A protein surface that mixes aromatic rings, aliphatic side chains and charges poses a chemical problem. A binder has to cover the oily parts while leaving the polar groups either a partner or access to water. Here that surface belongs to ribosomal silencing factor RsfS from Peptoclostridium, and the binder is a nanobody. The structures and all effects on binding come from prediction, so they are informed guesses with no measurement behind them.

Target sequence: MNDEIRSLVKTIYESIDDKLGEDIKILNLSGLSPIADYFVIATAGSDRQAKAIVKEIEDNLAKRGVFARGREGLASAAWILLDFGDIIVHIFKGEERKFYDLERIWKDAKDEKIENL

Starting nanobody: QVQLQESGGGLVQAGGSLRLSCAASGSSFIIIAMDWDRQAPGKQRELVATINNGGDTRYADSVKGRFTISRDNAKNTVYLQMNSLKPEDTAVYYCNALVTDIFHIVSQYWGQGTQVTVSS

Residues are numbered sequentially along each chain, without an antibody numbering scheme. In the starting model, the nanobody's CDR2 loop gathers around target F99, with a hydrogen bond from binder N53 to target R104 and a salt bridge from binder R58 to target E96. CDR1 rests against target residues including Y100 and I105, while CDR3 reaches target L74, W79 and L81.

Every swap is made in the binder. Each candidate is built from and compared with the reference, the best design so far, which is initially the starting nanobody.

Q: What happens with N52V in CDR2 and L98I in CDR3?

A: Predicted binding is about the same, and the reference stays. Binder N52 lies against target F99 and hydrogen-bonds to its backbone. Valine cannot make that bond, but it keeps the packing and adds target Y100. Meanwhile, isoleucine at binder 98 holds target L74 and W79 but lets go of Y100. The gains and losses may cancel.

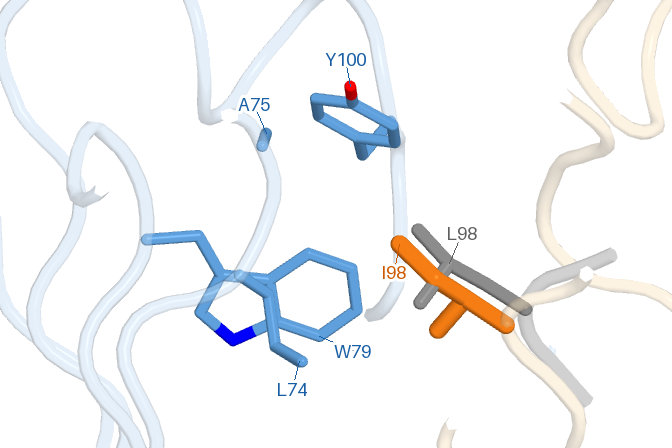
L98I beside target L74, A75, W79 and Y100, with the old side chain gray, the new one orange and target residues blue. Here and below, any dashes link polar atoms that lie close in one sampled model; the description keeps to bonds found in a majority of the models.

Q: How does a candidate with A33P in CDR1 and N53V and G54V in CDR2 fare?

A: It is expected to be a far weaker binder and is set aside. The model cannot place it reliably, so only the old contacts offer clues. Binder A33 sits against target Y100, N53 hydrogen-bonds to target R104, and G54 grazes that arginine. Valine cannot replace the bond, and proline or the loss of glycine could reshape the loops. Any of these might be responsible.

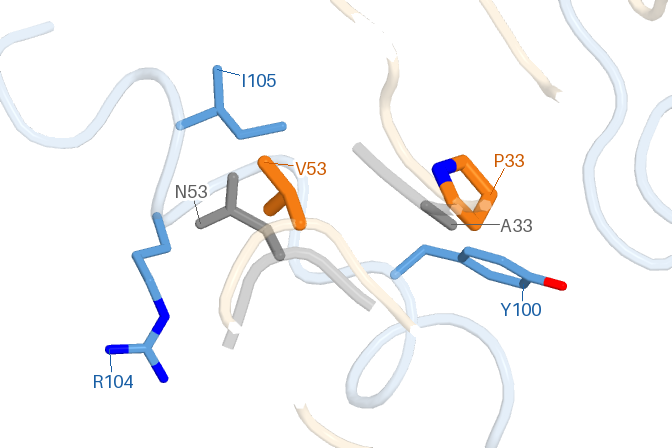
N53V and A33P with target Y100, R104 and I105.

Q: What about N53R in CDR2, together with T100V and V106I in CDR3?

A: These swaps are predicted to impair binding and are not kept. Arginine at binder 53 makes no stable contact where asparagine bonded to target R104, perhaps because the positive charges repel. Binder V100 meets target W106 as threonine did. Binder I106 keeps target W79 but trades L74 and L81 for L102 and W106.

Elsewhere, binder I32 loses target W79 and L102. New hydrogen bonds, from the binder's F103 backbone to target S33 and from its H104 to target W106, apparently do not compensate.

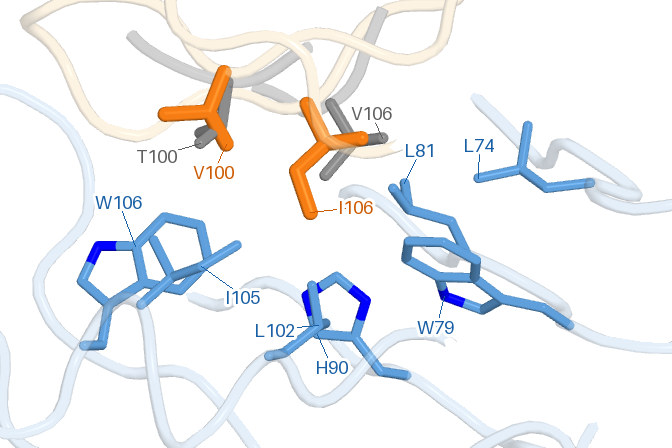
V106I and T100V among target L74, W79, L81, H90, L102, I105 and W106.

Q: Do D56L in CDR2 and I102V in CDR3 make a difference?

A: Little change in affinity is expected, so the reference stands. Leucine at binder 56 leans on target F99 just as aspartate does, suggesting that the charge is dispensable. Binder 102 exchanges a faint contact with target P34 for one with target L32. The binder's F103 backbone gains a hydrogen bond to target S33, while its V106 loses target L81.

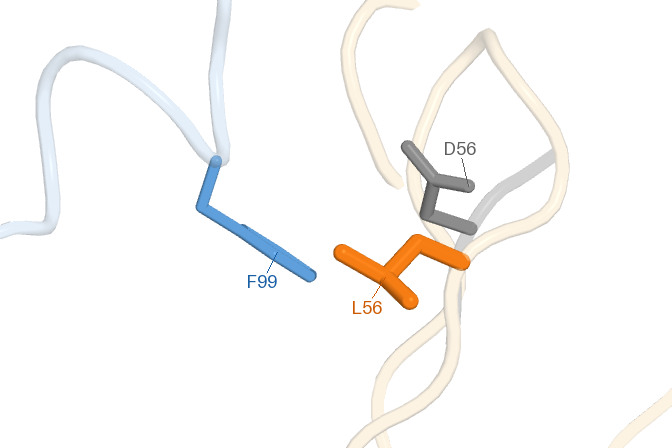
D56L next to target F99.

Q: What follows from N52S in CDR2 and I102D in CDR3?

A: The pair is expected to enhance affinity, and this candidate becomes the reference. Binder S52 preserves both the packing and the backbone hydrogen bond at target F99 with a smaller side chain. Binder D102 settles against target P34, which isoleucine only brushed. Binder I105 also picks up target L81, although binder I32 loses target L102.

A compact polar residue may suit each of these spots, but the two swaps have to share the credit.

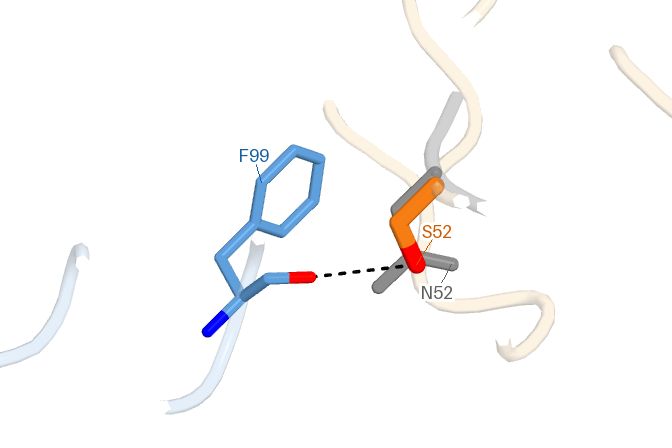
N52S next to target F99.

Q: Suppose CDR2 now takes S52G and R58L?

A: This is expected to hurt badly, and the reference is retained. No trustworthy bound arrangement emerges. Glycine removes the hydroxyl with which binder S52 bonds to the backbone of target F99. Leucine removes the charge that pairs binder R58 with target E96. It could in principle still cover the F99 ring, but it cannot form a salt bridge.

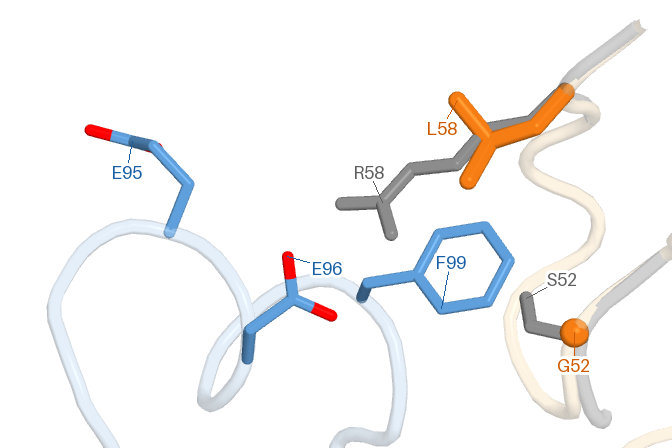
R58L and S52G, laid onto the reference's pose, with target E95, E96 and F99.

Q: What if the CDR2 swaps are S52L and N53Q?

A: Binding is predicted to be greatly impaired, so neither is adopted. The model finds no convincing placement. Leucine puts a bulky hydrocarbon where serine fits against the backbone of target F99. Glutamine keeps the amide of binder N53 but extends it by a carbon, which could spoil its bond to target R104.

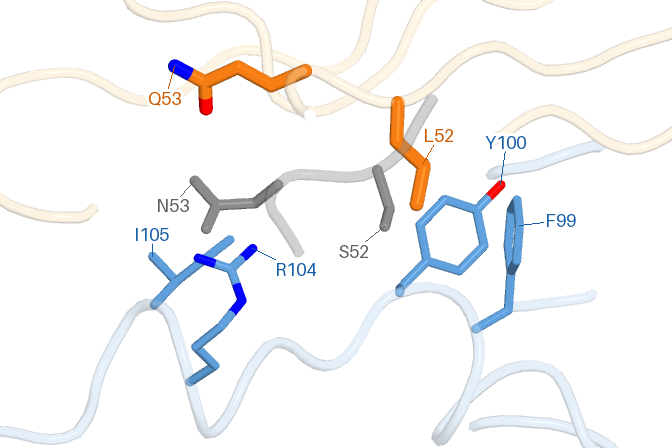
S52L and N53Q with target F99, Y100, R104 and I105.

Q: And S52L paired with T57L, also in CDR2?

A: Again a far weaker binder is expected, its position on the target is uncertain, and the reference holds. Binder T57 only skims target F99, so it has little direct contact to lose. S52L is common to this candidate and the previous one, which makes it the likelier cause. Since valine was tolerated at 52 earlier, leucine's extra length may matter more than its lack of a hydrogen bond.

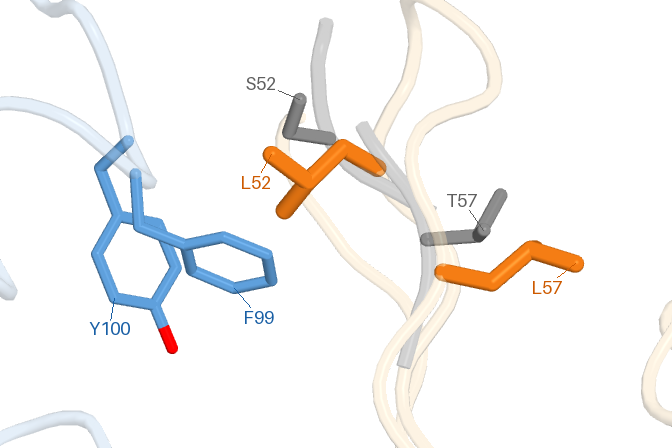
S52L and T57L with target F99 and Y100.

Q: What comes of T50S at the start of CDR2, with F103L and V106T in CDR3?

A: Together they are predicted to improve binding, and all three enter the reference. Threonine is close to valine in shape but carries a hydroxyl. At binder 106 it keeps target L74 and W79, gives up L81, and gains a hydrogen bond to target E72. That seems a good match for a spot where an oily patch borders an acid.

Binder S50 eases away from target F99, and binder L103 touches target I35 as lightly as phenylalanine did. The new bond is the most visible explanation, though it is not tested alone.

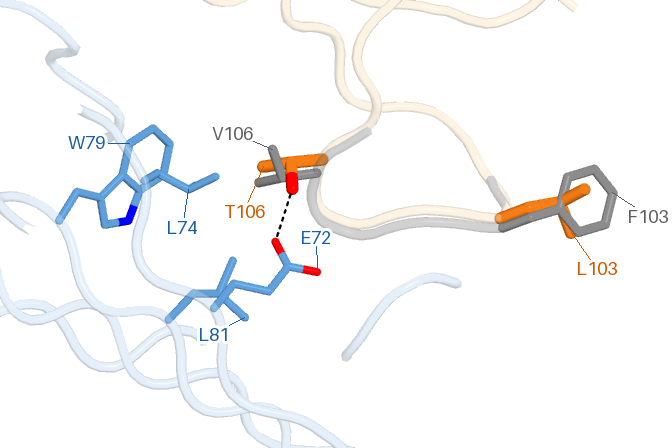
V106T and F103L with target E72, L74, W79 and L81.

Q: How do V99T and L103Y, both in CDR3, compare?

A: They are expected to help, and both are carried into a new reference. The contacts do not explain why. Binder 99 has no lasting contact with the target as either residue, and binder 103 still just brushes target I35. The added hydroxyls might favor the loop's shape or its exposure to water, but that is speculation.

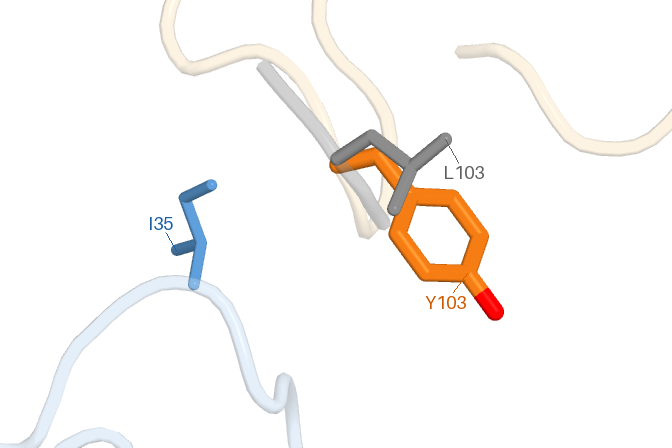
L103Y near target I35.

Q: What is the effect of I51L and D56W in CDR2?

A: Expected affinity hardly moves, and the reference is unchanged. Binder 51 remains at the fringe of target F99. Tryptophan at binder 56 lies against that ring as aspartate did, with no evident benefit from its large aromatic surface. This position probably has room to spare.

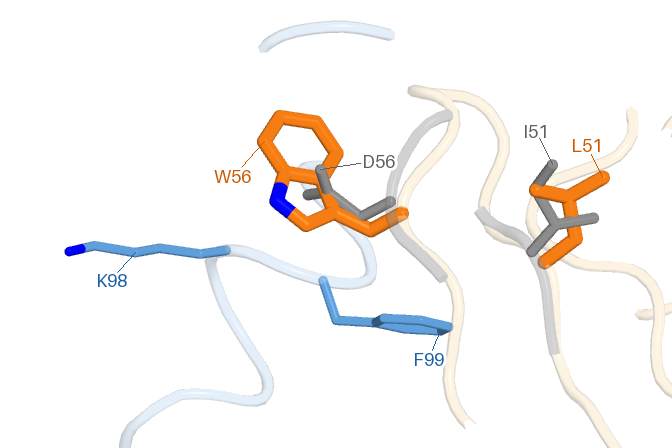
D56W and I51L with target K98 and F99.

Q: Where do G54S in CDR2 and D102G in CDR3 lead?

A: They are expected to reduce affinity and are dropped. Serine at binder 54 makes fuller contact with target R104 than glycine did. Glycine at binder 102, however, gives up the packing on target P34 and only skirts the S33 to I35 loop. The bond from binder T106 to target E72 also disappears, hinting that a more flexible CDR3 loosens contacts some distance away.

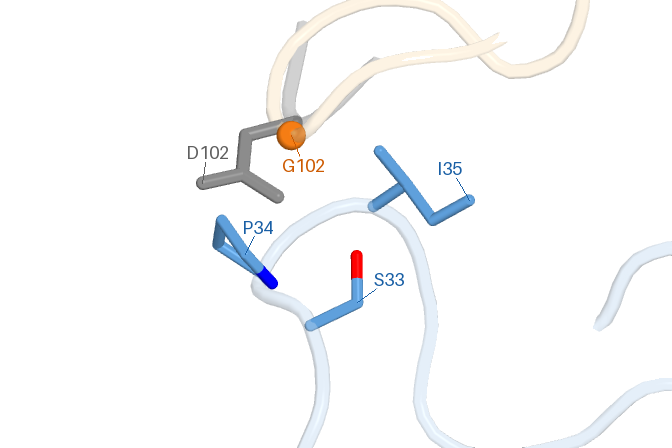
D102G beside target S33, P34 and I35.

Q: What about D56S in CDR2, with L98D and D102M in CDR3?

A: The combination is predicted to impair binding severely, leaving the reference in place and no dependable model of the complex. Binder L98 rests on target W79, and an aspartate there would pay to shed water against an aromatic ring. That is a plausible cause, although the swaps also alter binder 102 at target P34 and binder 56 at target F99.

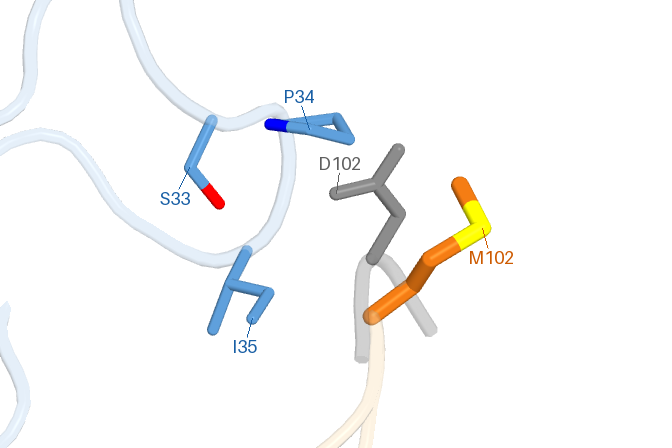
D102M beside target S33, P34 and I35.

Q: What happens when S50T in CDR2 joins D102G and I105T in CDR3?

A: A much weaker binder is expected, and it is passed over. Binder I105 lies across target I35, L81, D83 and I88. The smaller, more polar threonine keeps only L81 of these and adds target F39. Binder G102 again loses its hold on target P34.

Binder T50 regains packing on target F99, and binder N53 packs against target R104, without rescuing the candidate. The drop exceeds the earlier one involving D102G, which suggests a cost for uncovering this mostly hydrophobic patch.

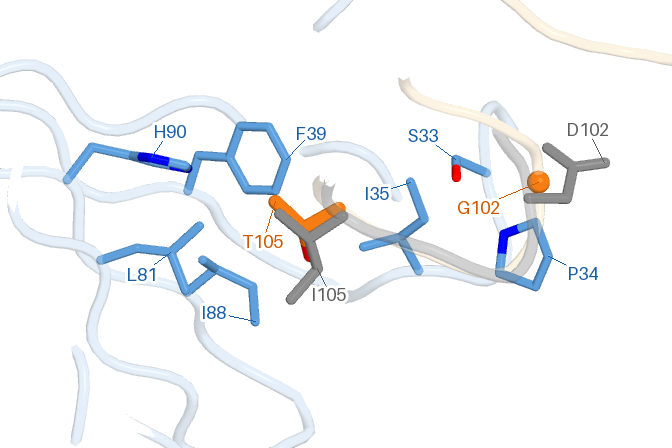
I105T and D102G with target S33, P34, I35, F39, L81, I88 and H90.

Q: How about S50F in CDR2, with D102L and I105Y in CDR3?

A: These are expected to hurt greatly and are discarded. The model settles on no reliable fit. Phenylalanine at binder 50 could crowd target F99, and tyrosine may be too large for the patch around target L81 that binder I105 covers. Leucine also replaces the aspartate at target P34, so the cause cannot be singled out.

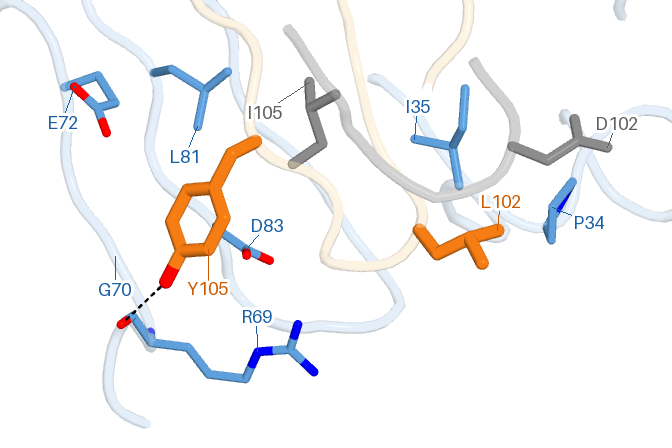
I105Y and D102L with target P34, I35, R69, G70, E72, L81 and D83.

Q: What do S52G and G54V do to CDR2's contribution?

A: Affinity is expected to fall, so the reference stays. Binder G52 loses the hydrogen bond and most of the contact with target F99. Binder V54 presses on target R104, while binder N53 loses its bond to that arginine. New packing, from binder I32 to target L102 and binder L98 to target Y100, seems not to make up for this.

The loss is milder than when S52G came with R58L. That hints that R58 matters, though the reference has changed in between.

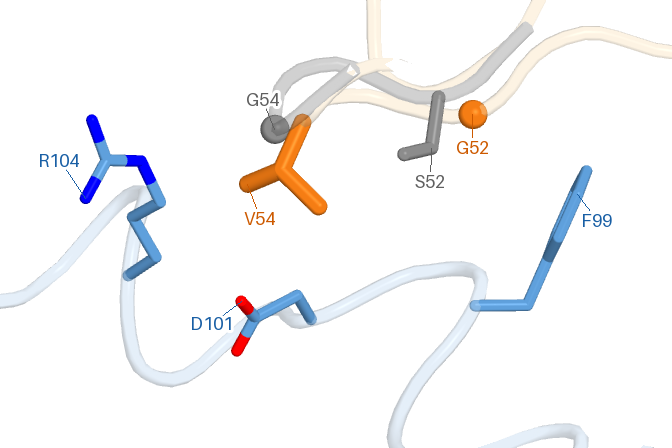
G54V and S52G with target F99, D101 and R104.

Q: And if CDR2 takes S52A and D56E?

A: Predicted binding is essentially unchanged, and the reference is kept. Both new residues pack on target F99, though alanine cannot bond to its backbone. Alongside the valine and glycine candidates, this suggests that modest bulk at binder 52 matters more than the hydrogen bond.

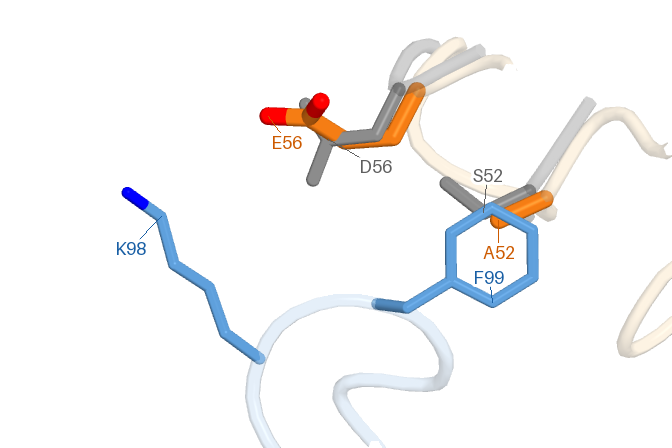
D56E and S52A with target K98 and F99.

The best design overall is the reference reached with V99T and L103Y. Relative to the start it carries T50S, N52S, V99T, I102D, F103Y and V106T. It is expected to be a far stronger binder, and its interface is modelled with confidence.

Final nanobody: QVQLQESGGGLVQAGGSLRLSCAASGSSFIIIAMDWDRQAPGKQRELVASISNGGDTRYADSVKGRFTISRDNAKNTVYLQMNSLKPEDTAVYYCNALTTDDYHITSQYWGQGTQVTVSS

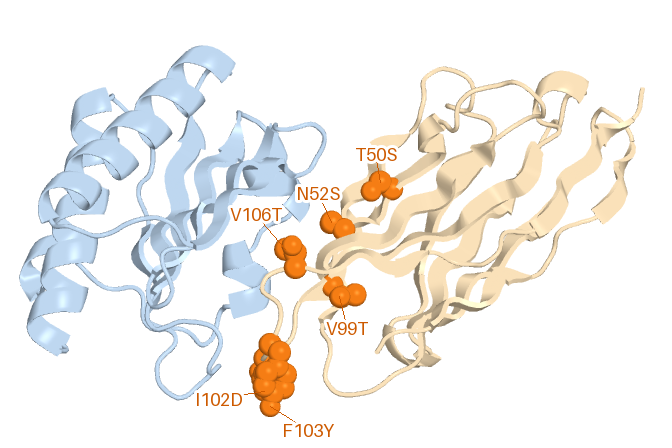
The whole final complex, with the target pale blue, the binder pale orange and side chains that differ from the start as orange spheres.

Since the swaps always come in groups, preferences at single positions are inferences. Around target F99, the predictions favor a small side chain at binder 52, such as serine, and disfavor both glycine and leucine. They favor keeping binder N53 for target R104 and binder R58 for target E96, while binder 56 accepts acidic, aliphatic or aromatic residues. In CDR1, the favored design keeps I30 and I32 against target I105, and A33 against target Y100.

In CDR3, the predictions favor leucine or isoleucine at binder 98 for target W79, aspartate at binder 102 beside target P34, and isoleucine at binder 105 over target I35, L81 and I88. Threonine at binder 106 can cover target L74 and W79 while bonding to target E72. The changes to avoid are a charge at binder 98, glycine at 102, a smaller polar or bulky aromatic residue at 105, a large ring at 50, and any swap that breaks CDR2's pairings with target R104 and E96.